A minibinder against a Comamonadaceae excisionase

The target is an excisionase from Comamonadaceae: MEPEWVLASKYQELTGVTPMAIHQRRKEGKWLDGTHCAVIGRRLYVNVKKADEWIKSQISKPRRAF

The starting minibinder is: SIKEEVKEFIKKFEKFAEKVKESAKNKDKKFVKEYESDLIVFTDMFEVLELQAGDSSEEVKEIISEFRKMIEEVWKLIDELQ

In silico complex, binder last:
Amino acid sequence: MEPEWVLASKYQELTGVTPMAIHQRRKEGKWLDGTHCAVIGRRLYVNVKKADEWIKSQISKPRRAF
Amino acid sequence: SIKEEVKEFIKKFEKFAEKVKESAKNKDKKFVKEYESDLIVFTDMFEVLELQAGDSSEEVKEIISEFRKMIEEVWKLIDELQ
């Protein structure tokens, strides 16, 4: 069974995405607290399943100009 | 090297910590939620560095131990400021 919520440090170990990048996604409103991530006990957690769903949604977006 | 990466990270943290200390000295609460959010990020990034350091040299372990104390000190400042 895969854990649903992991620490940001573990998420980096699994995916290469840094805690700083996760934080930036939160600040920009791309990842929502309670859905993709959560702060519990002064630590940042990521919902792996929701993060994966978000990534899949980004793959289907139209390319940027340039 | 891991030792140099830890030292560079600490330098970035020290600049952040000075901002928090200045706000605490002036009892300026304007940015306290931003400081808390940033400190969470520093804490999580520090844990990544700690894991990468693993069973490193005694010198690196000492640097990491002192950095942990610095993080705890800034948490106390944020708690007092809130």

Nothing here was measured experimentally; the structures and the effects on binding are all computational predictions.

In this binder, D79N is not predicted to alter binding appreciably. Asp79, on the binder's third helix, forms a salt bridge with the target's Arg42, whereas the neutral asparagine only grazes that arginine. The ion pair therefore seems to contribute little. The starting design remains the reference, meaning the best design so far, on which each mutant is built.

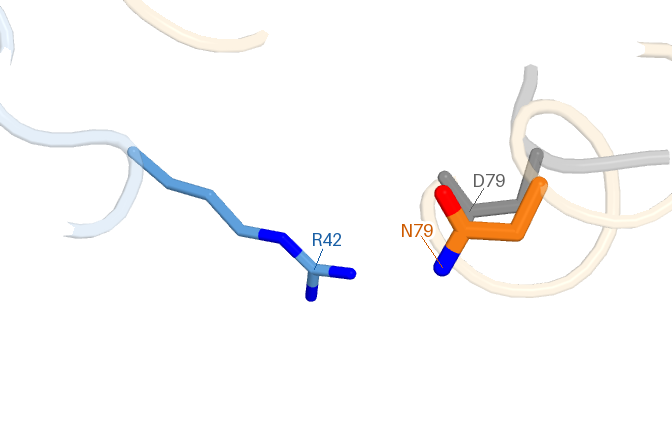
D79N beside the target's Arg42, with the old side chain in gray, the new one in orange and the target in blue. Only one of the repeated predictions is pictured each time, with dashes for its possible hydrogen bonds; the description keeps to bonds found in a majority of the models.

The S37D+V41F mutant's predicted affinity rises far above that of the reference. Both replacements lie on the binder's second helix. Ser37 hardly reaches the target's Arg26, but Asp37 forms a salt bridge with it. Phe41 rests on the target's Met20 and His23, as the valine did, and the binder's Ile40 picks up a contact with the target's Leu44. A new ion pair and a broader nonpolar face could both help, but they arrive together and I cannot divide the credit. This mutant becomes the reference.

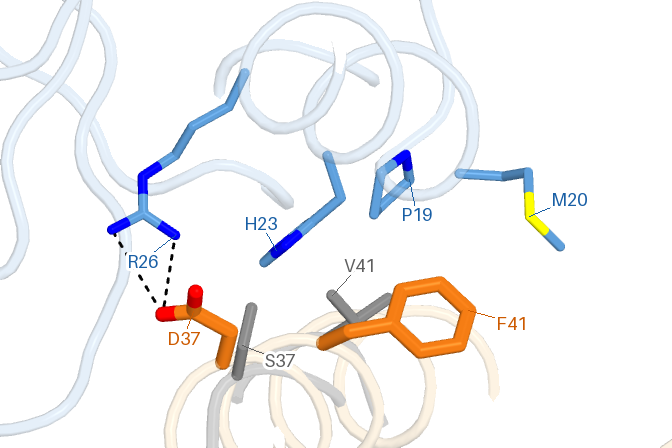
S37D+V41F with the target's Pro19, Met20, His23 and Arg26.

F41L+E47K in the binder is expected to lower affinity for the target. Leu41 still covers the target's Met20 and His23 and also meets its Pro19. Further along the second helix, Glu47 has a hydrogen bond to the target's Ser9 and a salt bridge to its Arg43; lysine loses both and merely leans on the serine. The binder's Ile40 and Met45 also come away from the target's Leu44 and Pro19, respectively. Charge reversal near an arginine is a plausible cause, although the lost ring may matter too. Neither replacement is kept.

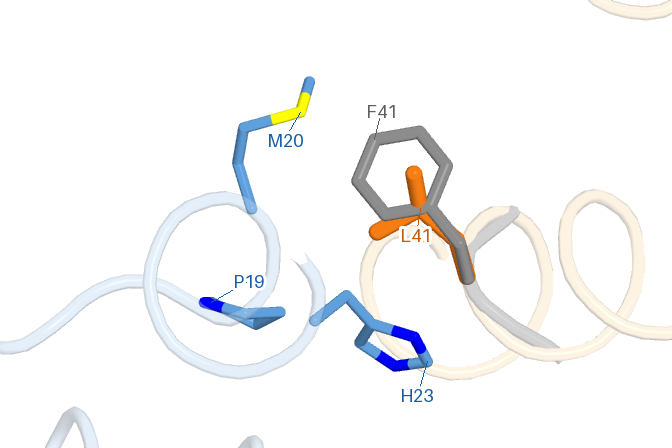
F41L with the target's Pro19, Met20 and His23.

The D38A+E47L mutant may well bind far less tightly than the reference, according to the prediction. Binder position 38 has no lasting contact with the target as either aspartate or alanine. Leu47 lies against the target's Arg43 but cannot pair with its charge or hydrogen-bond to the target's Ser9, and the binder's Thr43 loses its own contact with the arginine. I suspect the missing carboxylate at 47, though D38A cannot be excluded. The reference stands.

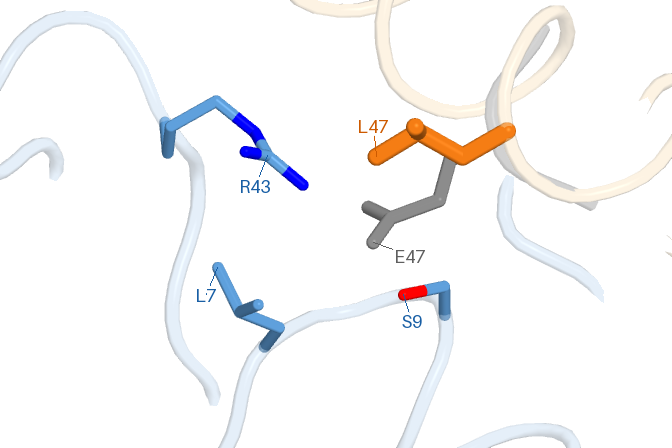
E47L with the target's Leu7, Ser9 and Arg43.

D44N comes out as probably much looser than the reference in the prediction. The binder's Asp44 sits in the middle of the contact face, touching the target's Ala8 and Pro19, hydrogen-bonding to its His23 and forming a salt bridge with its Arg43. With asparagine, the binder cannot be placed reliably on the target, so there are no new contacts to read. The amide is about the same size but trades a charged oxygen for a hydrogen-bond donor, which may suit these surroundings poorly. Asp44 stays.

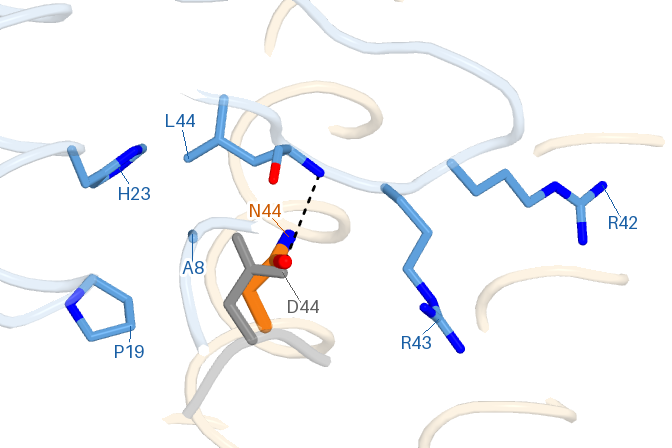
D44N among the target's Ala8, Pro19, His23, Arg42, Arg43 and Leu44.

With the reference as the baseline, D44S keeps predicted affinity about level. Serine retains only the contact with the target's Pro19, and the binder's Ile40 draws away from the target's His23, Arg42 and Arg43. Meanwhile the binder's Asp38 gains a hydrogen bond to that histidine, which may partly compensate. Evidently a charge at 44 is not indispensable, and its loss alone cannot explain the asparagine result. The serine brings no gain and is not adopted.

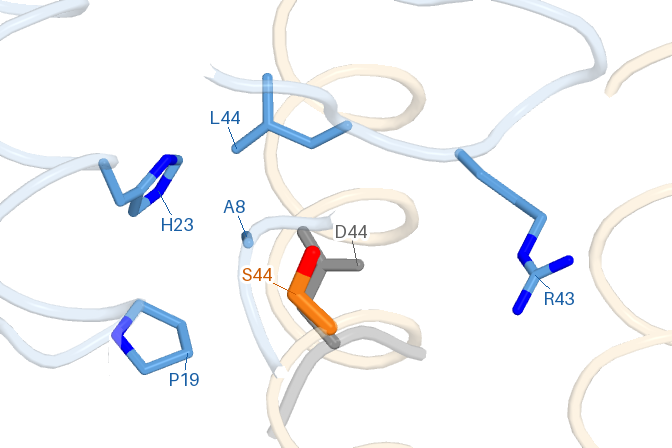
D44S among the target's Ala8, Pro19, His23, Arg43 and Leu44.

In this binder, E47D boosts predicted binding. Aspartate keeps the salt bridge to the target's Arg43 while giving up the glutamate's hydrogen bond and packing with the target's Ser9. The contacts alone do not explain a gain, but a side chain shorter by one methylene may hold the same ion pair at a lower cost in flexibility. The reference now carries S37D+V41F+E47D.

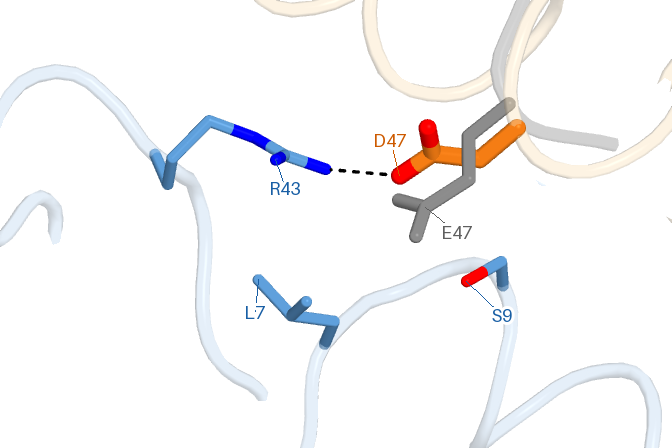
E47D with the target's Leu7, Ser9 and Arg43.

The E8R+D47E mutant's computed affinity sinks far below that of the reference. Position 8, on the binder's first helix, makes no persistent contact with the target before or after. Glu47 regains the hydrogen bond to the target's Ser9 and still pairs with its Arg43. Undoing the previous improvement should cost something, but the contacts do not account for so large a drop; E8R might act indirectly, through the binder's charge or fold. Both replacements are dropped.

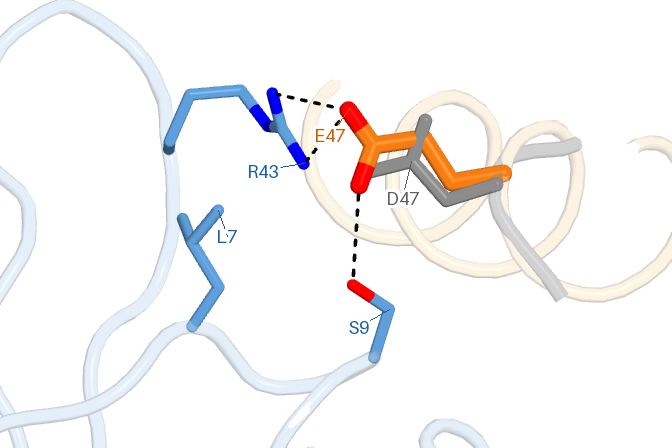
D47E with the target's Leu7, Ser9 and Arg43.

K21R+I40V in the binder is expected to lower affinity sharply. Position 21, on the first helix, stays clear of the target with either side chain. The binder's Ile40 nestles among the target's His23, Val39, Arg42, Arg43 and Leu44, and the shorter valine no longer reaches Val39. The binder's Asp44 loses its salt bridge to the target's Arg43, the binder's Arg68 brings a like charge near that arginine, and the binder's Phe41 loses a contact it now has with the target's Pro19. This looks like a disturbance spreading across the interface, though the pair cannot show which replacement starts it. The reference is unchanged.

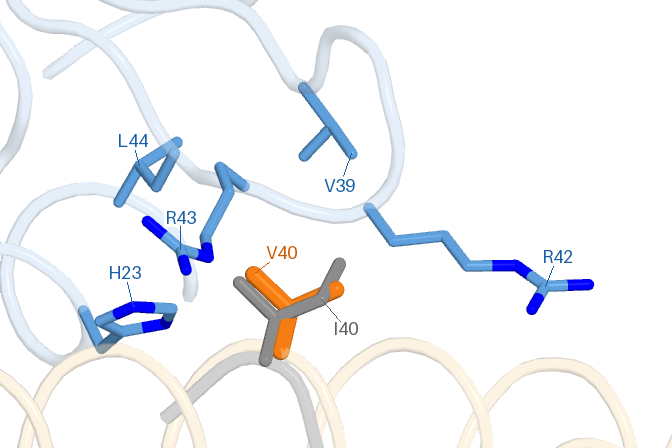
I40V among the target's His23, Val39, Arg42, Arg43 and Leu44.

As modelled, the D44N+Q52N mutant may well bind much less tightly than the reference. The binder's Gln52 only brushes the target's Gln12, so there seems little to lose there, while Asp44 has its polar links to the target's His23 and Arg43. Again no trustworthy arrangement of the complex emerges. Since D44N did the same by itself, it is the likelier cause, and neither replacement is carried forward.

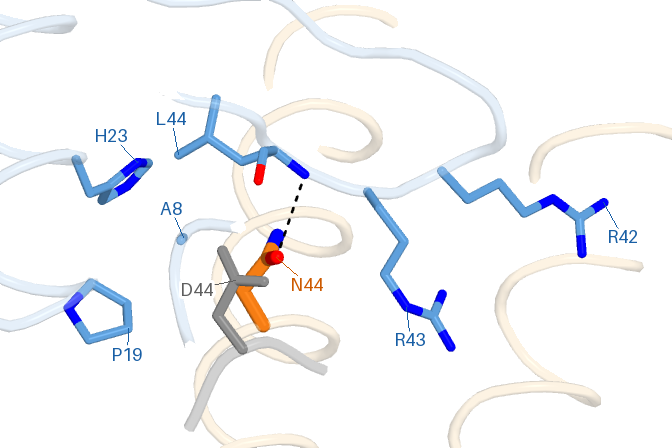
D44N with the target's Ala8, Pro19, His23, Arg42, Arg43 and Leu44.

I40Q is predicted to be far looser than the reference. It exchanges the branched hydrocarbon lying against the target's Val39, Leu44 and their neighbours for a longer, flexible amide, and the binding geometry becomes too uncertain to interpret. Glutamine may be hard to fit into this partly nonpolar spot without leaving its polar groups unsatisfied. The binder keeps Ile40.

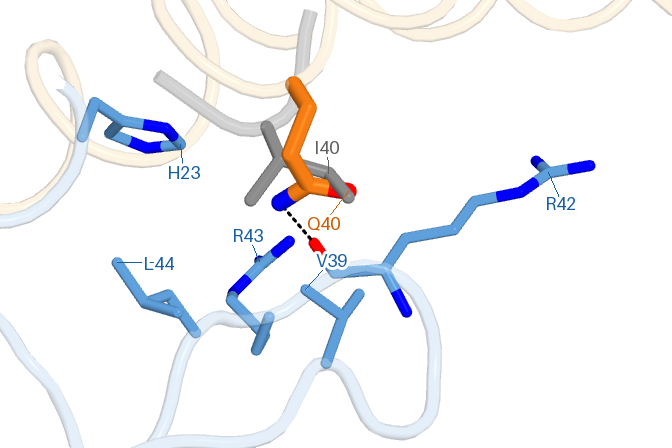
I40Q among the target's His23, Val39, Arg42, Arg43 and Leu44.

Relative to the reference, D47E+L51D lowers computed affinity for the target. Glu47 once more engages the target's Ser9 and Arg43. Leu51, further along the second helix, barely meets that serine, and an aspartate in its place lands near the target's Glu13, acid beside acid. Repulsion may contribute, but the return to glutamate at 47 could be enough to explain the loss. The reference is retained.

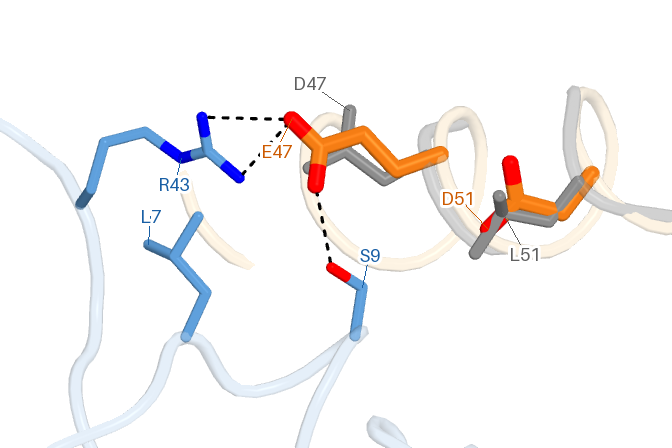
D47E+L51D with the target's Leu7, Ser9 and Arg43.

In this binder, I40V alone greatly reduces predicted binding. As before, valine loses the target's Val39 while keeping the isoleucine's other neighbours, and the binder's Phe41 slips off the target's Pro19. So K21R is not needed for a large loss; removing a single methyl group suffices. Perhaps valine seats the helix slightly differently, although the change in contacts is small for such an effect. Ile40 stays.

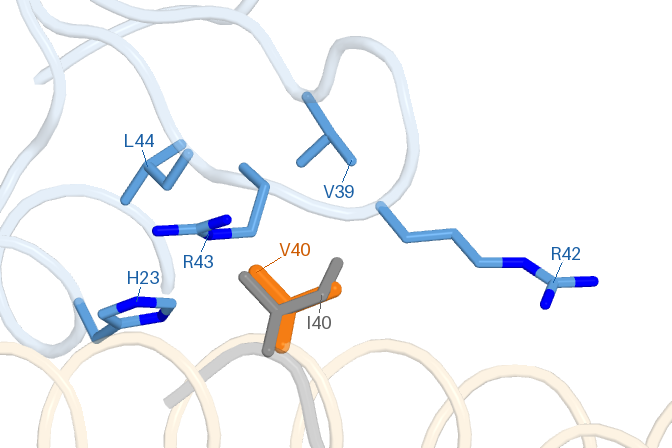
I40V with the target's His23, Val39, Arg42, Arg43 and Leu44.

The V48L+D79A mutant's predicted affinity falls below that of the reference. The binder's Val48, on the second helix, fits against the target's Ser9, Gln12 and Pro19; leucine keeps the latter two and loses the serine. Ala79 gives up the salt bridge with the target's Arg42. Nearby, the binder's Asp47 and Leu51 settle against the target's Ser9 and Glu13, respectively, while its Phe41 leaves the target's Pro19. Because neutralising position 79 was tolerated earlier, I lean towards the extra bulk at 48 as the cause. Neither replacement is kept.

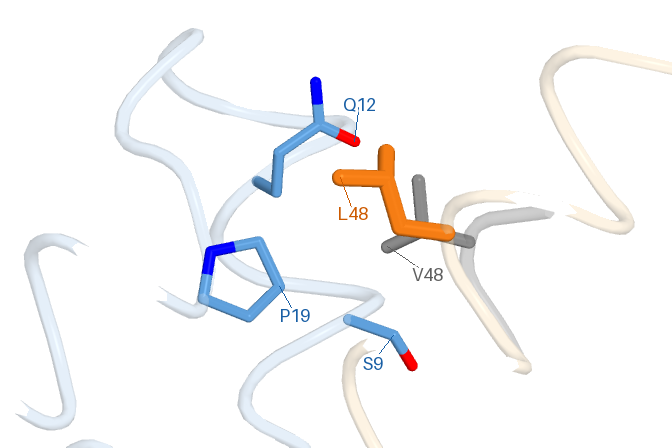
V48L with the target's Ser9, Gln12 and Pro19.

I40N in the binder is expected to leave affinity for the target roughly intact. Asparagine makes only glancing contact with the target's His23, Val39, Arg42 and Arg43, where isoleucine is well packed, and it no longer meets the target's Leu44. After valine and glutamine this is surprising, and the contacts do not explain it. It rules out a simple requirement for a hydrophobic residue, or for close packing against the target's Val39. The reference keeps its isoleucine.

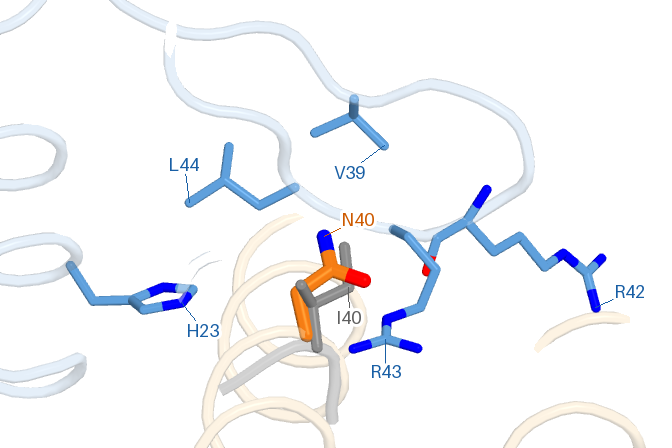
I40N among the target's His23, Val39, Arg42, Arg43 and Leu44.

By prediction, the D38E+D79S mutant may well bind as tightly as the reference. Neither acid at binder position 38 holds a contact with the target. Ser79 only skims the target's Arg42, so the salt bridge is again lost without evident cost, in agreement with D79N. An ion pair at the edge of an interface often adds little, because water solvates both partners well. The reference does not change.

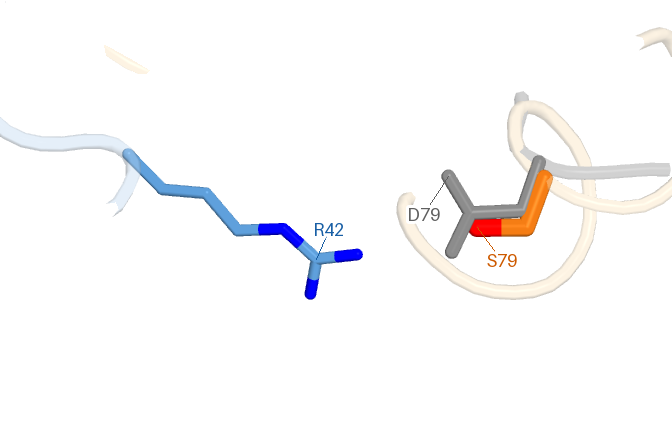
D79S beside the target's Arg42.

F41Y+V48H is computed to be probably looser than the reference. Tyr41 stays on the target's Met20 and His23 but loses its Pro19. His48 touches that proline and hydrogen-bonds to the target's Gln12, while giving up the target's Ser9, which the binder's Asp47 now contacts. The binder's Asp44 shifts its packing from the target's Ala8 and Pro19 to His23. The larger, more polar side chains may displace the helix by enough to outweigh the new hydrogen bond, but their effects cannot be separated. Both are set aside.

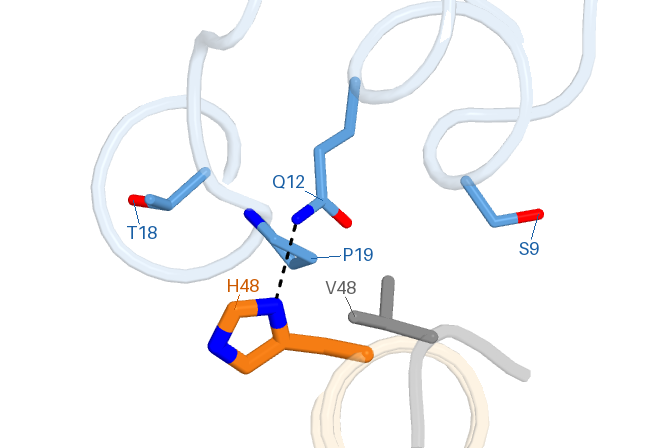
V48H with the target's Ser9, Gln12, Thr18 and Pro19.

Set against the reference, D38Y keeps predicted affinity at about baseline. Like aspartate, tyrosine finds no stable partner on the target, so this position appears permissive. The binder's Phe41 loses the target's Pro19 here without a clear penalty, which cautions against blaming that contact for the earlier losses. The tyrosine is not adopted.

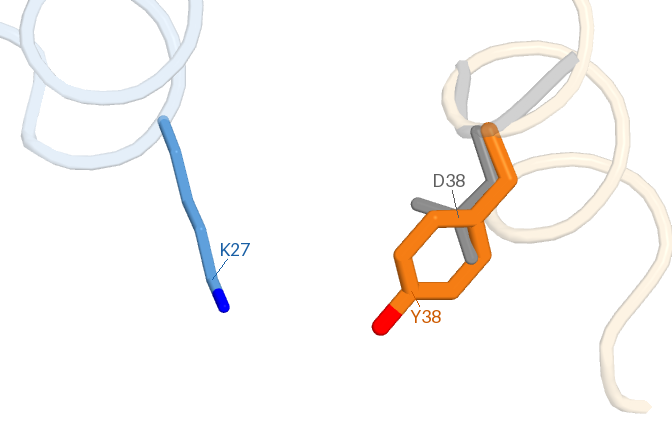
D38Y with the target's Lys27.

The best design overall is S37D+V41F+E47D, which has a confidently modelled interface and is predicted to bind far better than the start. Its sequence is: SIKEEVKEFIKKFEKFAEKVKESAKNKDKKFVKEYEDDLIFFTDMFDVLELQAGDSSEEVKEIISEFRKMIEEVWKLIDELQ

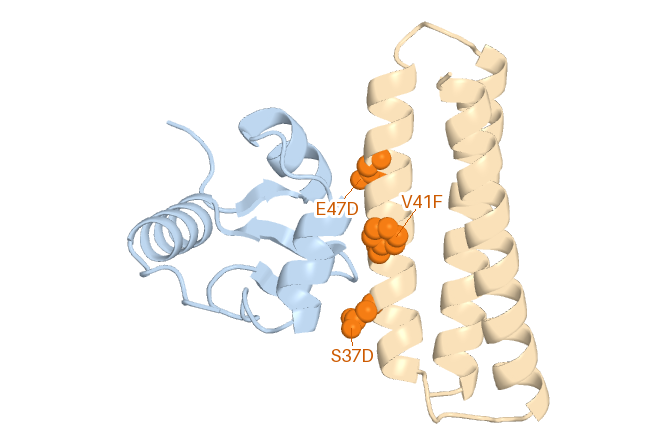
The final complex, with the target in pale blue, the binder in pale orange and the side chains of S37D+V41F+E47D as orange spheres.

What the predictions favor against this target is a helix that offers acids to its arginines, with nonpolar side chains packed between them. On the binder, Asp37 pairs with the target's Arg26 and Phe41 covers its Pro19, Met20 and His23; together they give the largest predicted gain. The target's Arg43 is met by the binder's Asp44 and Asp47, with aspartate preferred to glutamate at 47. Isoleucine at binder position 40 fits against the target's Val39 and Leu44, and a compact valine at 48 appears to suit its Ser9, Gln12 and Pro19. Serine at 44 and asparagine at 40 are tolerated but bring no advantage. The binder's Thr43, Met45 and Trp75 also touch the target, though their importance is untested, while its positions 38 and 79 accept several side chains.

The predictions argue most clearly against valine or glutamine at binder position 40 and asparagine at 44, so even conservative-looking replacements need care in the centre of this face. More tentatively, because they appear only alongside other replacements, they disfavor lysine or leucine at 47, leucine or tyrosine at 41, bulkier residues at 48, and an acid at 51 near the target's Glu13.